Designing an antibody Fv against an NfeD-like domain

The target is an NfeD-like C-terminal domain-containing protein from Oscillatoriales: MPQAIEFLGESGMFFSNDKPELFSEAIEGVVEETISSLQPGRVRCFGSYWPAQLYKVECQVTLIPEQTVCIVGRVGITLLVMPR

The starting Fv, with heavy (HC) and light (LC) chains: VH: QVQLQQSGAELVRAGSSVKMSCKASGYTFTRSAINWVKQRPGQGLEWIGYIAVAIGLVSYNEKFKGKTTLTVDRSSSTAYMQLRSLTSEDAAVYFCARAGQNPYSRGDFAMDSWGQGTTLTVSS VL: DIQMTQTTSSLSASLGDRVTISCRASQDIKDSLNWYQQKPDGTVKLLIYYATNLQSGVPSRFSGSGSGTDYSLTISNLEHEDIATYFCQQHWDIRLTFGGGTKLEIK

Structure prediction before any mutation:
């Protein structure tokens, strides 16, 4: 399997040219500001509060404060998260 | 007994680069973030950036983007900061400081252990 | 970036006094504020985390208070070892910032 995964249709982020980077292991985070398919939010992880957006979620999912999530990658400084 | 041991004082010519180290002991290095903080003589503390050790993810103070590179060597439990294109404005004491990574405890994000500082002098 | 302001750059007080050091954020930081002490020899240690929590090993005469944009560090019953510069620091944003510091002198 490819070790690096690019999002279908886009190989980099539009501002910084950053490509999506998937982590080799999922890491736990906790939602600080609501994350939905329509709006990025924030997670507590890695000693700070990071901007975060949903990864590969096809339905209307809302991640609410204090909910545990899996951090699976990043694009630039924005973390990619999934429901646990 | 958490310890952060920083490399010794540096005297470096303007225009060149320097790389200083911060060796961690007494805890699980990969379960932490290492912050770097600048203090010019007689001035306050200025946050440079931090690196989440497990994955090498860095958050930089905008002022220090392009000036600094933060890295880690997990096998030696050592964090590094490189400063490039040195000027007299870079002459300062530089601290490293540990923060935890437990997302369930907001207190774990505080810089609860500090190194002794590395003094950088820049000659013309 | 979130700006942290300590309007008092230095304070002078007597042994046994009670002092309060103020810190103001440019926006609500949801109690994501720490206090640090830097001794004259340059050593730095954490005193208070998450606005009000006393770090292990720190004397109980130190306390933190406040919320929103306005925070304070209170030192009761001042001792000679409290001669230091005190910094607040926010961690609500991924770009951390310190206040300018308040230097405490004891006469």
């Amino acid at each position: 399997m490819p070790q690096a995964i690019e999002f279908l249709g886009e190989s980099g982020m539009f501002f910084s040219n950053d490509k999506p980077e998937l982590f080799s292991e999922a890491i736990e985070g906790v939602v600080e500001e609501t994350i939905s398919s329509l709006q990025p939010g924030r997670v507590r992880c890695f000693g700070s509060y990071w901007p975060a957006q949903l990864y590969k979620v096809e339905c209307q999912v809302t991640l609410i404060p204090e909910q545990t999530v899996c951090i699976v990658g990043r694009v630039g400084i924005t973390l990619l998260v999934m429901p646990r | 007994q958490v310890q952060l041991q920083q490399s010794g004082a540096e005297l470096v010519r303007a225009g060149s680069s320097v790389k200083m180290s911060c060796k961690a002991s007494g805890y699980t290095f990969t379960r932490s973030a290492i912050n770097w903080v600048k203090q010019r003589p007689g001035q306050g503390l200025e946050w440079i950036g931090y690196i989440a050790v497990a994955i090498g993810l860095v958050s930089y103070n905008e002022k220090f983007k392009g000036k600094t590179t933060l890295t880690v060597d997990r096998s030696s439990s050592t964090a590094y900061m490189q400063l490039r294109s040195l000027t007299s404005e870079d002459a300062a004491v530089y601290f490293c400081a540990r923060a935890g990574q437990n997302p369930y405890s907001r207190g774990d994000f505080a810089m609860d252990s500090w190194g002794q500082g590395t003094t950088l002098t820049v000659s013309s | 970036d979130i700006q942290m302001t300590q309007t008092t750059s230095s304070l002078s007080a007597s042994l046994g006094d009670r002092v309060t050091i103020s810190c103001r954020a440019s926006q609500d930081i949801k109690d994501s504020l720490n206090w640090y002490q830097q001794k004259p020899d340059g050593t730095v240690k954490l005193l208070i985390y998450y606005a009000t929590n006393l770090q292990s090993g720190v004397p109980s005469r130190f306390s933190g208070s406040g919320s929103g944009t306005d925070y304070s560090l209170t030192i009761s019953n001042l001792e000679h070892e409290d001669i230091a510069t005190y910094f607040c620091q926010q961690h609500w944003d991924i770009r951390l910032t310190f206040g300018g510091g308040t230097k405490l002198e004891i006469k």

The site spans target strand residues including E28 to V30, E32, R42, R44, S48 to P51, E66 and R74, plus loop residues such as F23, F46 and G47. Numbering is sequential along each chain, and residues without HC or LC belong to the target. All structures and binding effects here come from computer models, not measurements.

1. HC A33 grazes F46, while HC Y104 hydrogen-bonds to E28 and T68 and touches V30. Is predicted binding preserved, improved or reduced following HC A33F + HC Y104N? Reduced, so the starting design remains the running best. The phenylalanine meets F46 and G47, but the asparagine only brushes V30, probably being too short to keep the hydrogen bonds.

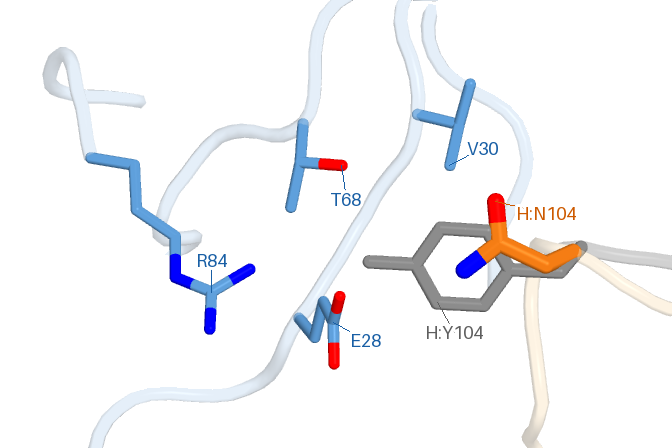
HC Y104N near target E28, V30, T68 and R84, with the old side chain gray, the new one orange and the target blue. Each close-up shows one of several predicted models, with close polar atoms joined by dashes; only those that persist from model to model count as bonds in the text.

2. HC Q101 touches F46, and HC P103 rests on G29, V30 and R44. How is modelled binding affected by HC Q101S + HC P103S? It isn't, really, and neither is kept. Both serines lose touch with the target, but the Fv repositions, and new contacts from HC R31 and HC A33 around F46 may compensate.

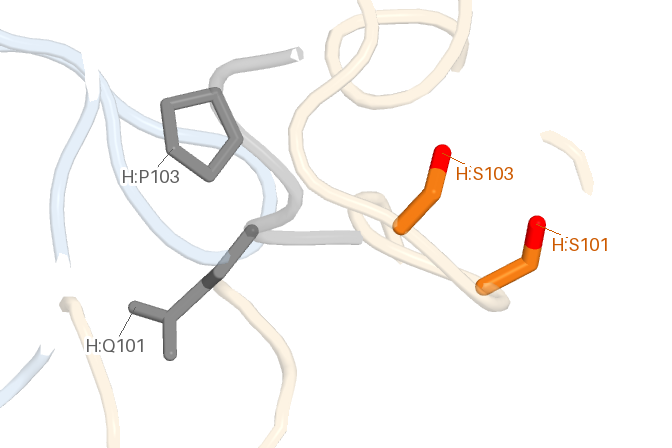
HC Q101S and HC P103S, with the old binder overlaid on the new pose.

3. HC L57 lies against F46, W50 and R74, and HC F109 against R44 and G47 to Y49. What does HC L57I + HC F109L do to the predicted strength of the complex? Strengthens it, giving a new running best. The leucine keeps the ring's partners, while the isoleucine gives up F46, which HC A33 and HC A54 now meet. The reshaped hydrophobic pair may let the Fv settle better.

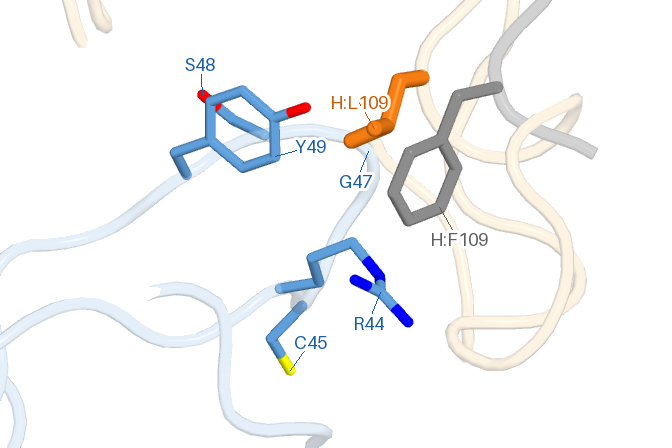
HC F109L beside target R44, C45 and G47 to Y49.

4. HC A52 touches F46, and HC Y104 contacts E28, V30 and T68. Is HC A52V + HC Y104R expected to harm or help the complex? Help, and both join the running best. The valine stays on F46 as the Fv adjusts. The arginine keeps V30 and T68 and binds E66 through a salt bridge and a backbone hydrogen bond. A long cation plausibly suits this acidic patch, though valine may contribute too.

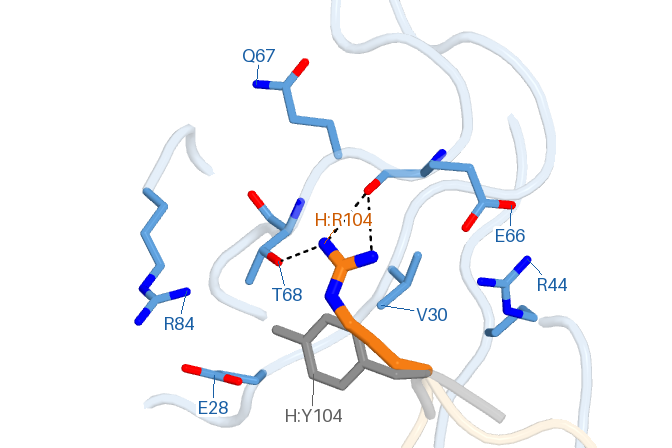
HC Y104R near target E28, V30, R44, E66 and T68.

5. HC Y50 touches S48 and hydrogen-bonds to W50, while LC Y50 skims E32 and Y49. Is computed binding preserved, improved or reduced following HC Y50W + LC Y50M? Greatly reduced, so both are dropped. The tryptophan meets F46 and W50 without that hydrogen bond, and the methionine remains peripheral. Losing the heavy-chain hydroxyl may be the cost.

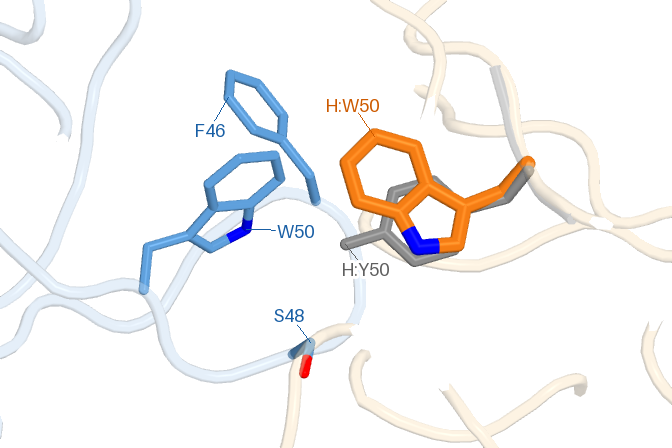
HC Y50W beside target F46, S48 and W50.

6. HC V52 touches F46, while HC R106 forms a salt bridge with E32, lies against R44 and hydrogen-bonds to Y49. How is predicted binding affected by HC V52A + HC R106K? Very negatively, and the running best stands. In the repositioned Fv, the alanine touches F46 and W50, but the lysine finds no lasting partner. Charge alone apparently cannot replace arginine's broad, flat tip.

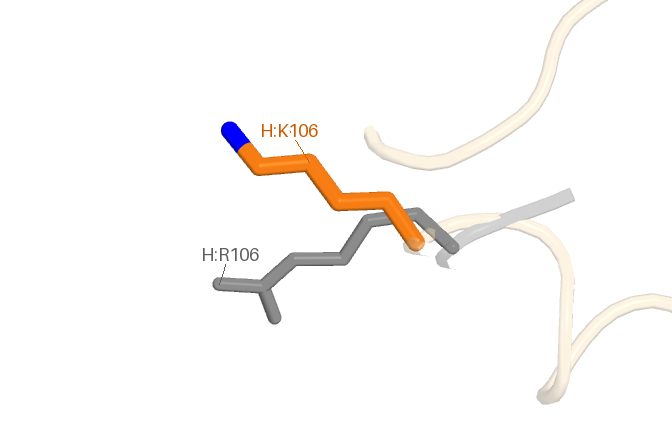
HC R106K, with the old binder overlaid on the new pose.

7. HC L109 sits on R44, C45 and G47, and LC D93 bonds to S48 through its backbone. What does HC L109F + LC D93M do to the modelled complex? Weakens it sharply, and neither is kept. Both positions retain their contacts, yet LC H91 loses G47 and Y49, and LC S32 loses Y49. The larger ring may crowd the light chain, though the methionine could be responsible.

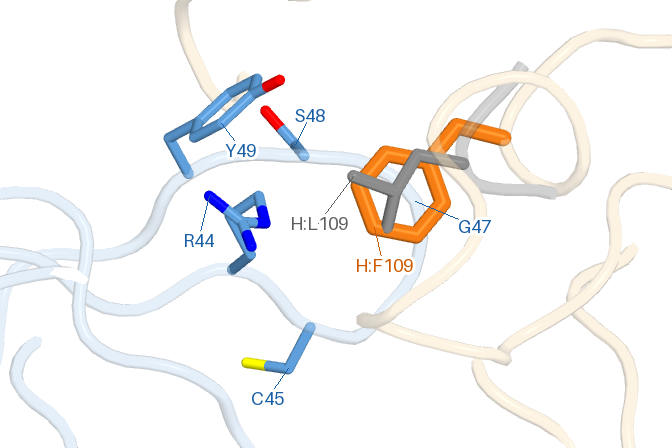
HC L109F beside target R44, C45 and G47 to Y49.

8. HC I55 touches F23, I27 and F46, while HC P103 rests on G29 and V30, its backbone bonding to R44. Is HC I55M + HC P103N predicted to be harmful or helpful? Harmful, so the running best stays. The methionine loses I27, and the asparagine trades proline's contacts for C45 and bonds to the E28 and F46 backbones. Light-chain backbone bonds to S48 also vanish, perhaps outweighing those gains.

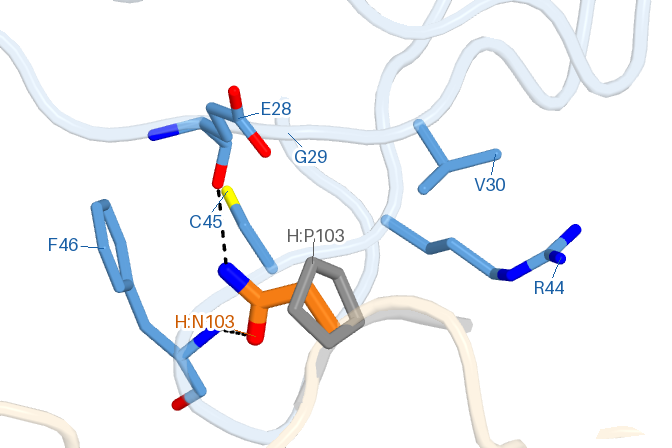
HC P103N among target E28 to V30 and R44 to F46.

9. LC W92 covers E32, E33, R42 and Y49, and LC I94 touches W50 and I77. Is predicted binding preserved, improved or reduced following LC W92T + LC I94E? Reduced, and both are discarded. The Fv moves, the threonine only brushes Y49, and the glutamate pairs with R42. That salt bridge seems a poor exchange for broad packing.

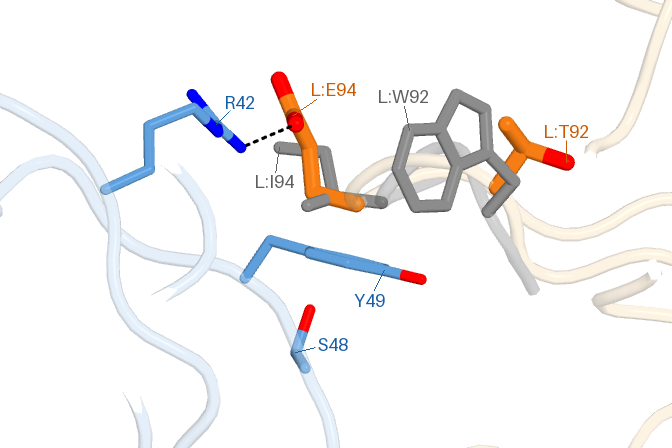
LC W92T and LC I94E near target R42, S48 and Y49, with the old binder overlaid on the new pose.

10. HC I55 lies against F23, I27 and F46, and HC L109 against R44, C45 and G47. How is computed binding affected by HC I55F + HC L109I? Very negatively, leaving the running best unchanged. The phenylalanine loses I27, the isoleucine swaps C45 for S48 and Y49, and the displaced Fv separates HC Y50 from W50. Shape evidently matters even among hydrophobic residues.

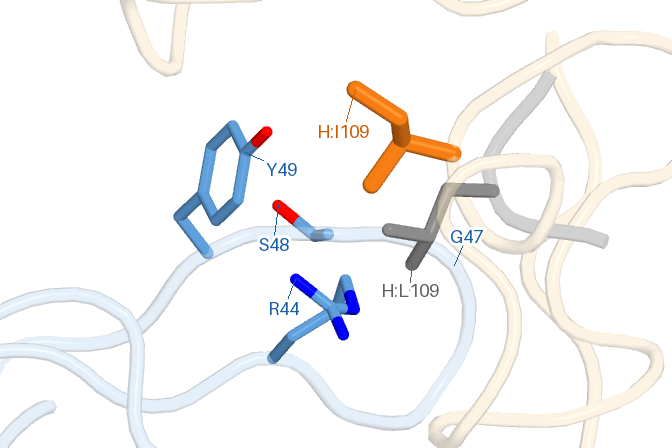
HC L109I near target R44 and G47 to Y49, with the old binder overlaid on the new pose.

11. HC Y50 hydrogen-bonds to W50, and HC I57 touches F23, W50 and R74. What does HC Y50M + HC I57D do to the predicted strength of the complex? Weakens it, so neither is kept. The methionine touches F46 and W50 but lacks the hydrogen bond. The aspartate gains a salt bridge with R74, yet leaves W50 and sits near E21, which probably repels it.

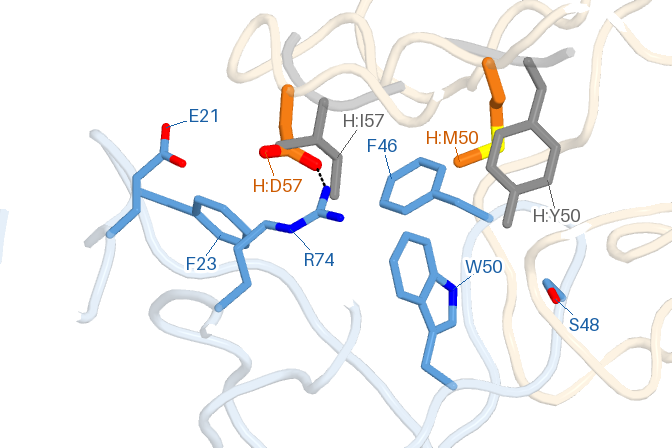
HC Y50M and HC I57D near target E21, F23, F46, W50 and R74.

12. HC R106 engages E32, R44 and Y49, while HC L109 touches R44, C45 and G47. Is HC R106G + HC L109F harmful or helpful to the modelled complex? Very harmful, and the running best holds. The glycine makes no stable contact, and the phenylalanine exchanges C45 for S48 and Y49. The missing arginine is a likely cause, though the ring may add to it.

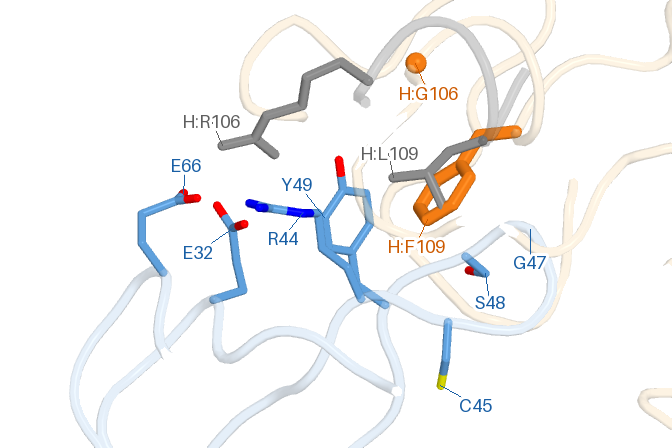
HC R106G and HC L109F near target E32, R44, C45, Y49 and E66.

13. HC L109 rests on R44, C45 and G47, and LC W92 spans E32, E33, R42 and Y49. Is expected binding preserved, improved or reduced following HC L109Y + LC W92D? Greatly reduced, so both are dropped. The tyrosine loses C45, and LC H91 loses its bond to G47. The aspartate pairs with R42, which again seems unable to replace tryptophan's broad surface.

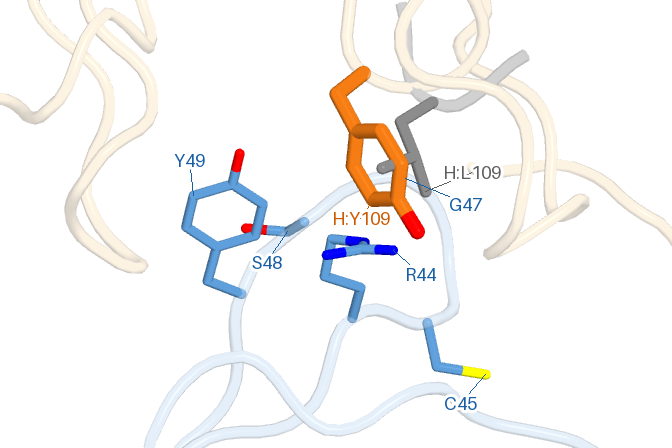
HC L109Y beside target R44, C45 and G47 to Y49.

14. HC Y50 contacts S48 and W50, while HC G100 grazes F46 and G47. How is predicted binding affected by HC Y50H + HC G100D? Very negatively, and neither is carried forward. The histidine touches W50 without hydrogen-bonding, the aspartate finds no charged partner, and HC L109 loses R44 and C45. Either the missing bond or a charge in tight quarters could explain it.

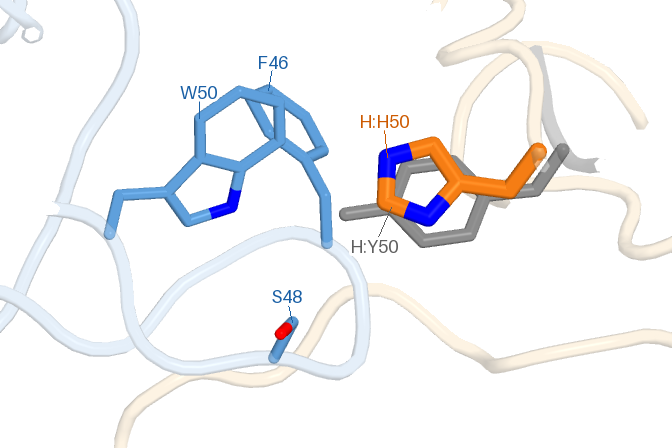
HC Y50H beside target F46, S48 and W50.

15. HC A54 skims E25 and I27, and HC R106 engages E32, R44 and Y49. What does HC A54L + HC R106G do to the computed strength of the complex? Weakens it severely, so the running best stays. The leucine gains I27, but the glycine holds nothing. With three large losses sharing a substitution at HC R106, that arginine looks important.

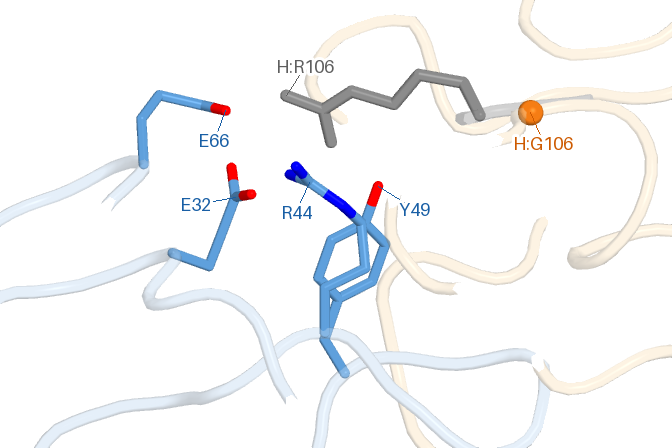
HC R106G near target E32, R44, Y49 and E66.

The overall best comes from trial 4 and carries HC A52V + HC L57I + HC Y104R + HC F109L. It is predicted to bind far better than the start, with moderate confidence in its interface: VH: QVQLQQSGAELVRAGSSVKMSCKASGYTFTRSAINWVKQRPGQGLEWIGYIVVAIGIVSYNEKFKGKTTLTVDRSSSTAYMQLRSLTSEDAAVYFCARAGQNPRSRGDLAMDSWGQGTTLTVSS VL: DIQMTQTTSSLSASLGDRVTISCRASQDIKDSLNWYQQKPDGTVKLLIYYATNLQSGVPSRFSGSGSGTDYSLTISNLEHEDIATYFCQQHWDIRLTFGGGTKLEIK

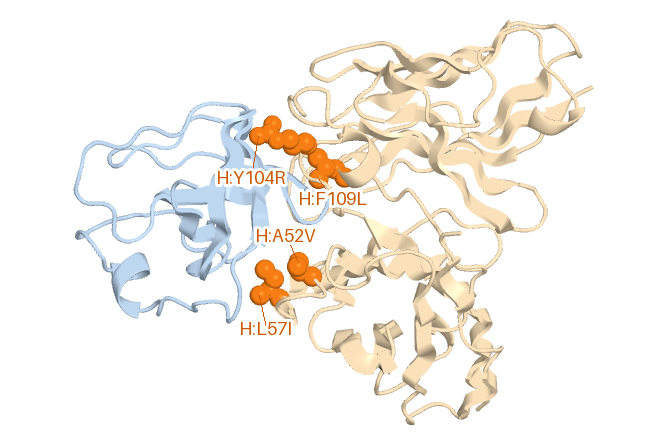
The final complex, with the target pale blue, the binder pale orange and the changed side chains as orange spheres.

Since substitutions came in pairs, what this target wants at any single position is an inference. The predictions favor arginines at HC 104 and HC 106, reaching E66 and E32, and branched hydrophobic residues at HC 52, HC 55 and HC 57 around F23, F46 and W50. They also favor tyrosine at HC 50 to hydrogen-bond with W50, leucine at HC 109 against R44, C45 and G47, and tryptophan at LC 92 and isoleucine at LC 94 for broad packing. They argue against replacing HC R106, even with lysine, putting a ring or isoleucine at HC 109, loosening the light chain's hold on G47 to Y49, and trading hydrophobic contact for salt bridges to R42 or R74.